# Substitutions in a minibinder against an archaeal PIN domain nuclease

The target is a PIN domain nuclease from Candidatus Bathyarchaeota archaeon, possibly one domain of a larger protein. Its binding site is a mostly helical surface, with a hydrophobic patch bordered by loops and charged side chains.

Target sequence: MERIVVDASVVVKWFVPEKDAGKALELRDLYVRGDIELLSPTLLYYEVLNALRYHPYYRLTEMQLLRIVKTLKDMQITVEPTAETWLNAFKLSLSEDTSVYDAVYMAMALSFDGKLITSDKRLVKKLGGKLRRRVQLLETSNL

Starting binder, 64 residues: MRRRGERLTREEVEEIVRSRREEIREATGGELRRMMSDLARQAEDPVDGWLIEFEFSLRVRAER

Here is the predicted structure of the unmutated complex.
Amino acid sequence: MERIVVDASVVVKWFVPEKDAGKALELRDLYVRGDIELLSPTLLYYEVLNALRYHPYYRLTEMQLLRIVKTLKDMQITVEPTAETWLNAFKLSLSEDTSVYDAVYMAMALSFDGKLITSDKRLVKKLGGKLRRRVQLLETSNL
Amino acid sequence: MRRRGERLTREEVEEIVRSRREEIREATGGELRRMMSDLARQAEDPVDGWLIEFEFSLRVRAER
């Protein structure tokens, strides 16, 4: 079973009707069927909430937000990073000139010998060739 | 009877999703996308359509 790390840019598309959500729903469907394993650092909760807080098109009710958080918790896809993963995230942050927040998703993907799928084009464009094989843009990925 | 143009309440969306349990279980990503888009267009709050369908899909998954 393939292990895939996802970040908030992907996860938000599962909960709000964005126009470009089709690939995110395909990925979600694979998870729902049990064809893939999804993983994320616990940071995901904060980043999803922050993305929803600043969402350009939707202002969610308290009830909707509670349901989103409960759904994420029930999926049990988040893992607390180890000290080694945090150290590797810091190293990646320096080498790829990106935030530690972005780097922890990459470090987690590497620690599980998996890949990161993201909808953040800016992040993918920054990466050197070695990491580019492990970090895929959602919209162009083959699922 | 629901007339064209009238928006669905959260409870009505929940019932539609429940009545389509087998369709949701068997749906491809494209079919699911169409269903979610249709529900979002009909719901008073389009986020409710997406949440209810996702929650139901996860519940069906957990039953396996």

The binder's third helix lays Trp50, Leu51 and Phe54 around target Phe15, while its second helix sits against target Leu25. All structures and binding effects here come from computation, not measurement. Each step modifies the working design, the best design so far.

## Step 1: Gly29→Ser

Binder Gly29, in helix 2, only grazes target Glu26 and Asp29. The Ser variant is predicted to bind far more tightly than the starting design and replaces it. Ser29 rests against target Glu26. Elsewhere, target Arg28 trades a salt bridge with binder Glu53 for a hydrogen bond with binder Ser57. Serine may fill a small gap while making the helix less flexible.

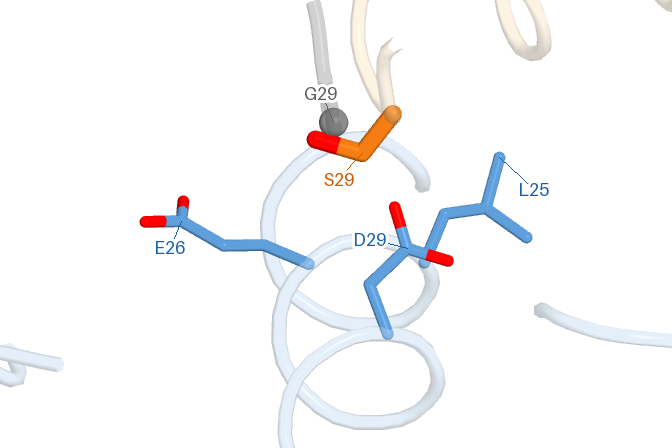
Gly29→Ser beside target Leu25, Glu26 and Asp29, with the old residue gray, the new one orange and the target's residues blue. In every panel, a dashed line is a polar contact in that particular model; only those that persist from model to model count as bonds in the text.

## Step 2: Glu14→Met

Binder Glu14, in helix 1, forms a salt bridge with target Arg67. The variant behaves as a weaker binder in the model, so Glu14 stays. Methionine finds no lasting partner on the target, and the missing charge pair probably accounts for the loss.

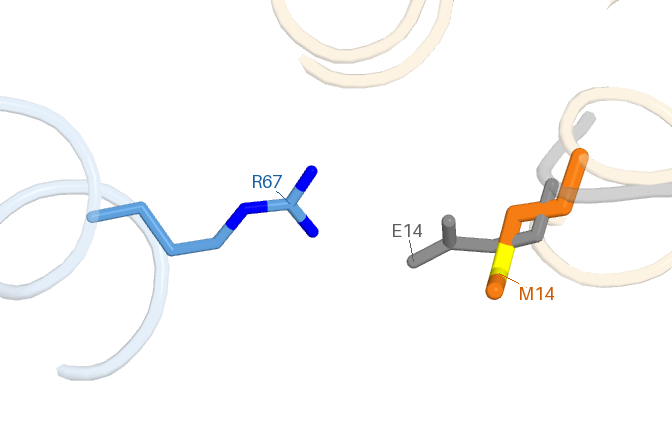
Glu14→Met with target Arg67.

## Step 3: Leu32→Val

Binder Leu32, in helix 2, just brushes target Arg28. The variant is expected to associate far less readily than the working design and is dropped. Val32 makes no persistent target contact, and binder Trp50 loses its hydrogen bond to the backbone of target Val16. Shorter, β-branched valine suits helices less well and may disturb the packing behind the interface.

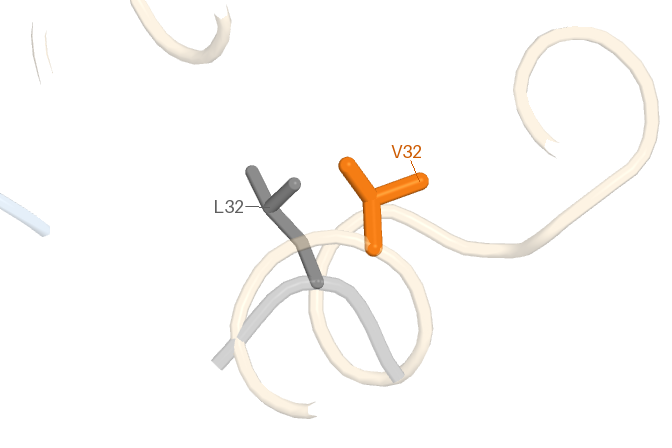
Leu32→Val, with the earlier binder superimposed on the variant's pose.

## Step 4: Ser29→Ala

Binder Ser29 lies against target Glu26. In this model, alanine appears to leave the binder much worse at binding, and serine is kept. Ala29 touches target Asp29 instead, while binder Trp50 and Ser57 lose hydrogen bonds to the target. Since alanine favors helices, serine's advantage likely involves its hydroxyl near this acidic edge, beyond any stiffening.

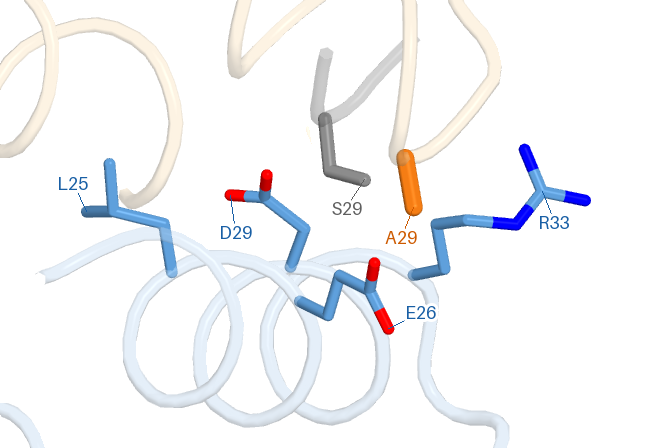
Ser29→Ala near target Leu25, Glu26, Asp29 and Arg33.

## Step 5: Leu51→Ile and Arg64→Phe

Binder Leu51, in helix 3, contacts target Phe15, Gln64, Arg67 and Ile68; the binder's terminal Arg64 skims target Arg33. The variant is predicted to bind far less tightly and is set aside. Ile51 keeps those neighbors except target Phe15, and binder Phe64 has no regular partner. Isoleucine's branching may fit the hydrophobic patch poorly, though either substitution could be responsible.

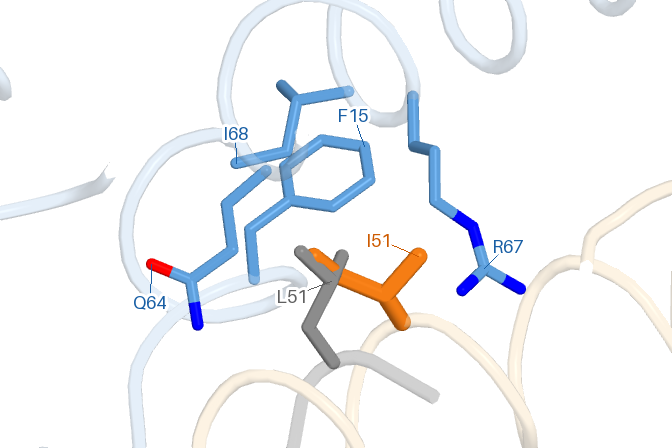
Leu51→Ile among target Phe15, Gln64, Arg67 and Ile68.

## Step 6: Leu32→Trp and Asp45→Gln

Binder Leu32 lightly touches target Arg28, and Asp45, in the loop before helix 3, hydrogen-bonds to target Gln64. The modelled variant behaves as a severely compromised binder, and neither substitution is kept. It cannot be placed reliably on the target, so its contacts are unknown. Tryptophan might crowd the helices, or the longer, neutral glutamine might unsettle the loop.

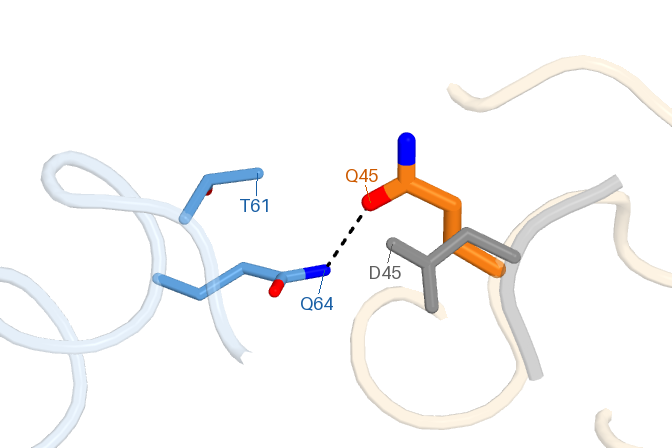
Asp45→Gln near target Thr61 and Gln64.

## Step 7: Asp48→Lys and Leu51→Glu

In binder helix 3, Asp48 hydrogen-bonds to target Gln64, and Leu51 sits among target Phe15, Gln64, Arg67 and Ile68. The variant is computed to associate much less readily and is discarded. No dependable binding arrangement emerges. Burying glutamate in a hydrophobic patch and bringing lysine near target Arg67 are both plausible penalties.

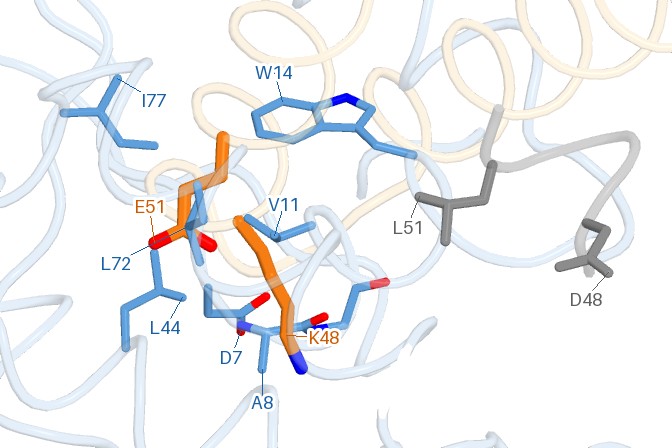
Asp48→Lys and Leu51→Glu overlaid on the earlier pose, with target residues including Val11, Trp14 and Leu72.

## Step 8: Phe56→Lys

Binder Phe56, in helix 3, has no sustained contact with the target. In this model, lysine appears to improve binding, and it enters the working design. Lys56 has no stable target partner either, so contacts do not explain the gain. A charged, helix-friendly residue may simply suit this part of the binder.

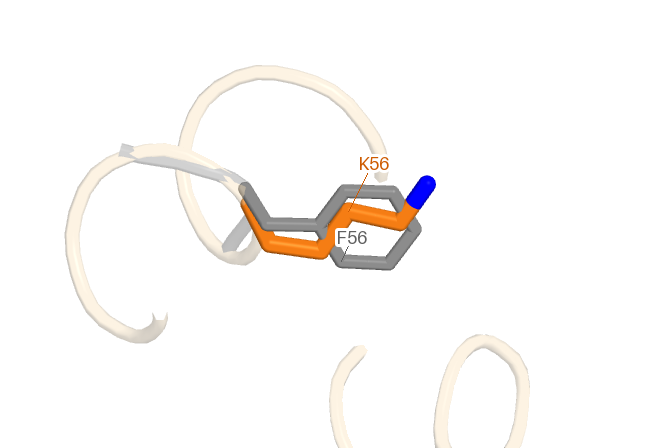
Phe56→Lys, with no target residue near enough to draw.

## Step 9: Phe54→Leu and Glu55→Trp

In binder helix 3, Phe54 nestles against target Trp14, Phe15, Leu25 and Arg28, while Glu55 forms a salt bridge with target Arg67. The variant is predicted to bind far less tightly, so both original residues stay. Its position on the target is uncertain. Losing the aromatic ring, losing the charge or accommodating tryptophan could each contribute.

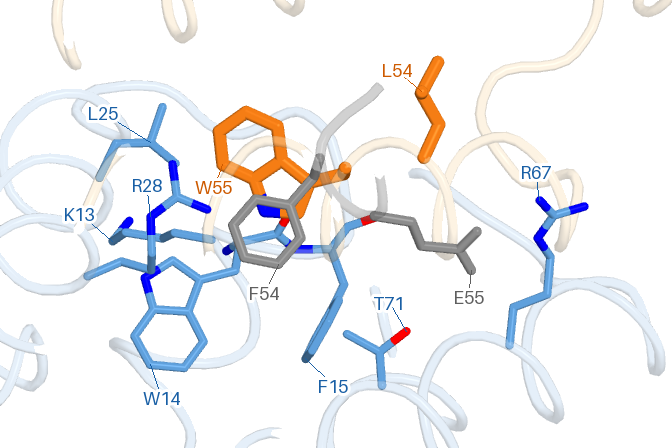
Phe54→Leu and Glu55→Trp overlaid on the earlier pose, with target residues including Trp14, Phe15, Arg28 and Arg67.

## Step 10: Arg10→Ala

Binder Arg10, in helix 1, now leans on target Met63. The variant behaves as a much poorer binder in the model and is not retained. Ala10 loses that contact, and the hydrogen bond from binder Ser57 to target Arg28 also disappears. The long side chain may help orient this version of the binder.

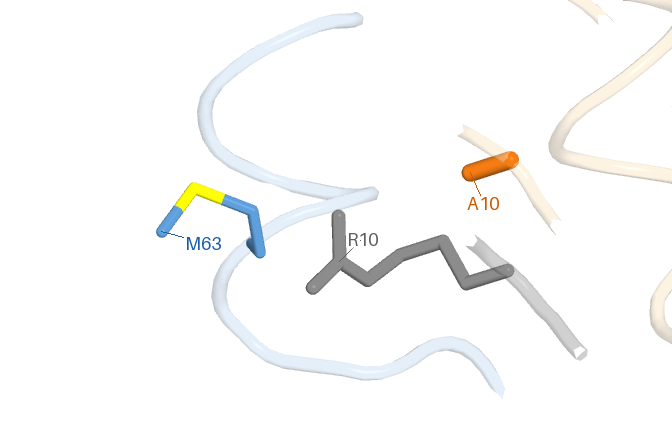
Arg10→Ala with target Met63.

## Step 11: Leu58→Val and Arg61→Asp

Late in helix 3, binder Leu58 contacts target Arg28 and Met75. Binder Arg61 pairs with target Asp29, touches target Val32 and lies near the like-charged target Arg28. The variant is expected to associate far less readily and is dropped. The model settles on no trustworthy complex. Aspartate could repel target Asp29, and valine may fall short of target Met75.

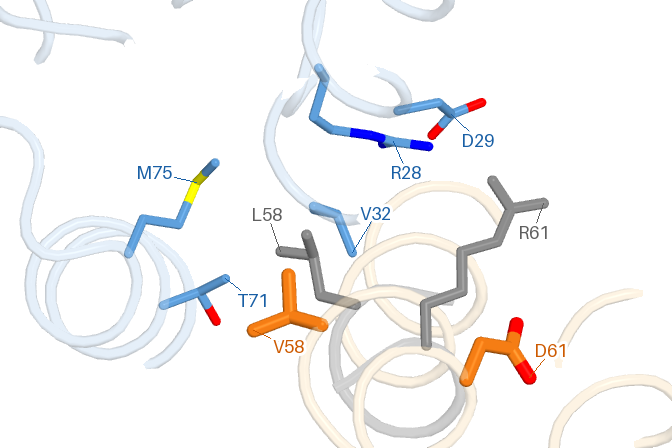
Leu58→Val and Arg61→Asp near target Arg28, Asp29, Val32 and Met75.

## Step 12: Glu22→Asp and Ser29→Gly

Binder Glu22, in helix 1, has no consistent target partner. Binder Ser29 now touches target Leu25 and Glu26 and hydrogen-bonds to target Asp29. In this model, the pair appears to weaken binding greatly, and the working design stands. The binder shifts, and neither new residue holds a target contact. Step 1 makes glycine the likelier cause, although binder Asp22 is untested alone.

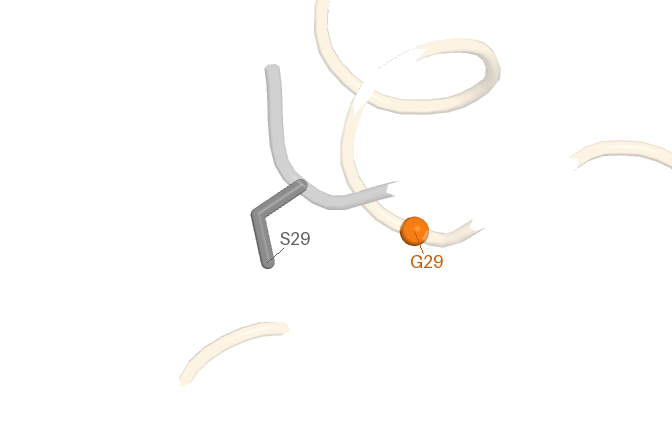
Ser29→Gly, with the earlier binder superimposed on the variant's pose.

## Step 13: Arg33→Ala

Binder Arg33, in helix 2, lies across target Gly22 and Leu25. The variant is predicted to bind far less tightly and is set aside. Ala33 keeps neither contact, and binder Ser29 also loses touch with target Leu25. Removing the long side chain probably leaves helix 2 with too little surface against the target.

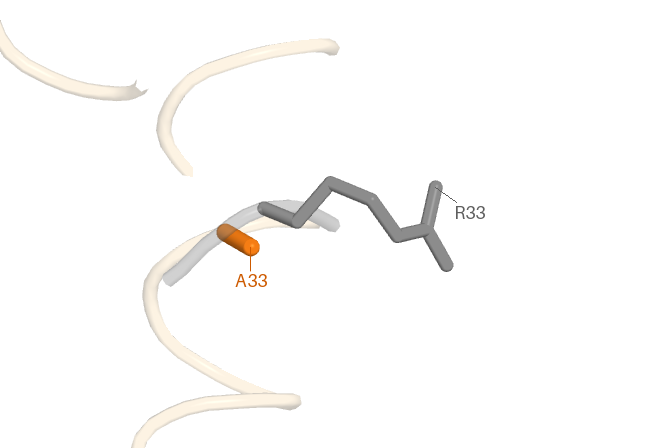
Arg33→Ala, with the earlier binder superimposed on the variant's pose.

## Step 14: Ser29→Gly and Ile52→His

Binder Ser29 engages target Leu25, Glu26 and Asp29, while Ile52, in binder helix 3, rests on target Arg67. The modelled variant behaves as a badly weakened binder and is discarded. Its placement is too uncertain to assign contacts. Glycine again removes a seemingly useful hydroxyl, and the more polar histidine may also disturb packing.

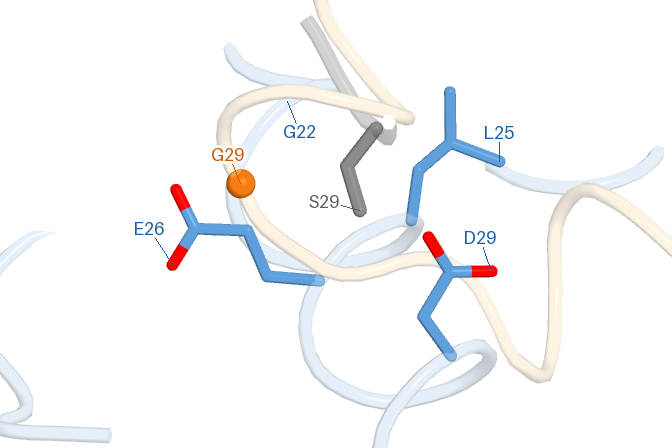
Ser29→Gly overlaid on the earlier pose, beside target Gly22, Leu25, Glu26 and Asp29.

## Step 15: Arg33→Ala and Ser37→Phe

Binder Arg33 contacts target Gly22 and Leu25; Ser37, a turn further along binder helix 2, has no lasting target contact. The variant is computed to associate more readily and becomes the working design. Phe37 covers target Pro17, Glu18 and Ala21, Ala33 meets target Ala21, and binder Leu32 reaches target Leu25. The gain comes despite binder Arg10 and Glu14 losing their contacts with target Met63 and Arg67.

Only Phe37 distinguishes this variant from step 13, so it accounts for the reversal, probably by giving helix 2 a new hydrophobic anchor. Whether it needs the smaller Ala33 beside it is untested.

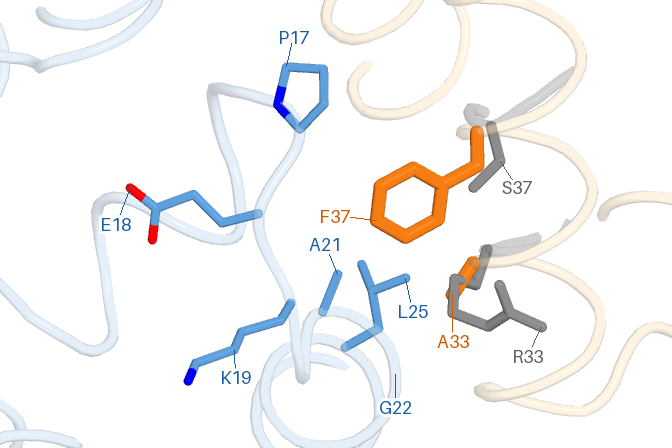
Arg33→Ala and Ser37→Phe near target Pro17, Glu18, Ala21, Gly22 and Leu25.

## Step 16: Asp45→Ala and Glu55→Gln

Binder Asp45 hydrogen-bonds to target Gln64, and binder Glu55 pairs with target Arg67. In this model, the substitutions appear to leave the binder far worse at binding, so both acids stay. No reliable bound structure results. Alanine cannot make the side-chain hydrogen bond, nor glutamine the salt bridge, and either loss could matter.

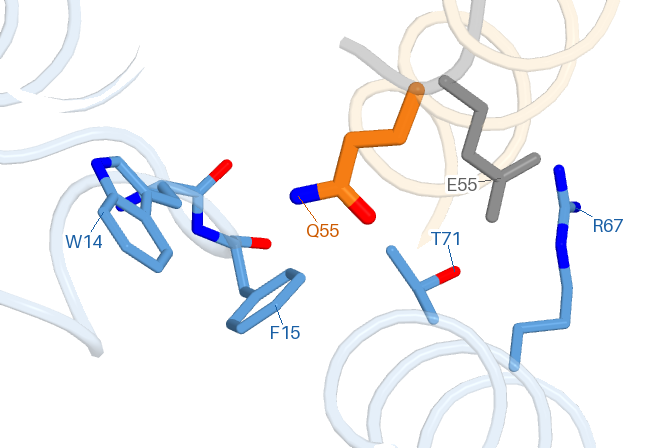
Glu55→Gln overlaid on the earlier pose, with target Trp14, Phe15, Arg67 and Thr71.

## Step 17: Gly49→Ala and Arg61→Lys

Binder Gly49, in helix 3, has no persistent target partner; binder Arg61 forms a salt bridge with target Asp29, close to the positive target Arg28. The variant is predicted to bind more tightly, and both substitutions are kept. Ala49 adds no direct contact, while Lys61 keeps the salt bridge and lies against target Asp29. Binder Trp50 gains a hydrogen bond to the backbone of target Lys13, and binder Ser29 switches its bond from target Asp29 to the backbone of target Gly22. Alanine may steady the helix and lysine may ease repulsion, but their effects are not separated.

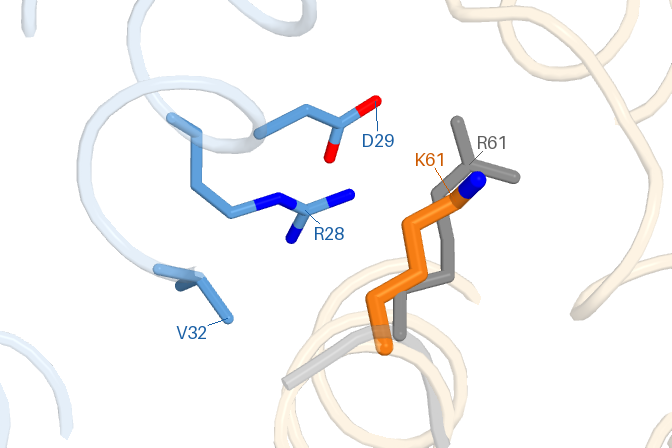
Arg61→Lys near target Arg28, Asp29 and Val32.

## The design with Gly29→Ser, Arg33→Ala, Ser37→Phe, Gly49→Ala, Phe56→Lys and Arg61→Lys

The step 17 variant is the best overall. It is predicted to bind far better than the starting design, and its interface is modelled with confidence.

Final sequence: MRRRGERLTREEVEEIVRSRREEIREATSGELARMMFDLARQAEDPVDAWLIEFEKSLRVKAER

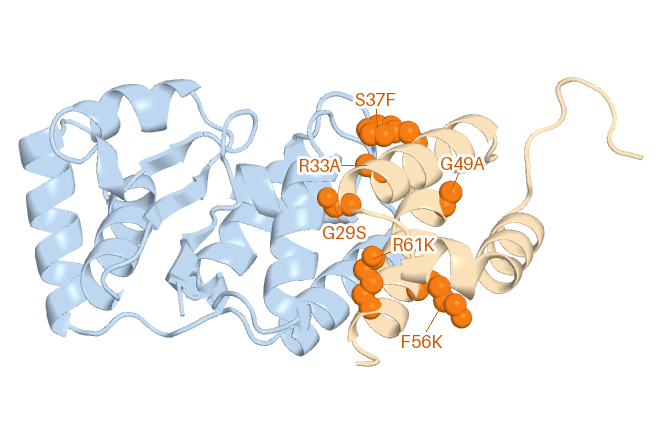
The whole final complex, with the target pale blue, the binder pale orange and the side chains that differ from the start as orange spheres.

## What this target wants from a binder

The predictions favor a hydrophobic face on binder helix 3. Trp50, Leu51 and Phe54 surround target Phe15, with the tryptophan also hydrogen-bonding to the target backbone. Binder Val47 extends this face toward target Tyr58 and Leu60, and binder Leu58 toward target Met75. Around it sit complementary polar groups: binder Asp45, Asp48 and Glu55 facing target Gln64 and Arg67, binder Ser57 at target Arg28, and binder Lys61 at target Asp29. Support for these positions comes from contacts and paired substitutions, so their individual weights are uncertain.

On binder helix 2, the predictions favor a small hydroxyl side chain at 29, leucine over valine at 32, and an aromatic ring at 37 against target Pro17. Away from the interface, they favor binder Lys56 and, as tested together with Lys61, Ala49.

They argue against glycine or alanine at binder position 29, shortening Arg33 without adding Phe37, and the Arg10→Ala and Glu14→Met substitutions, although those helix 1 contacts later lapse. They also disfavor the tested pairs that reshape helix 3's hydrophobic contacts, put charge among them, or neutralize or reverse the charges around them.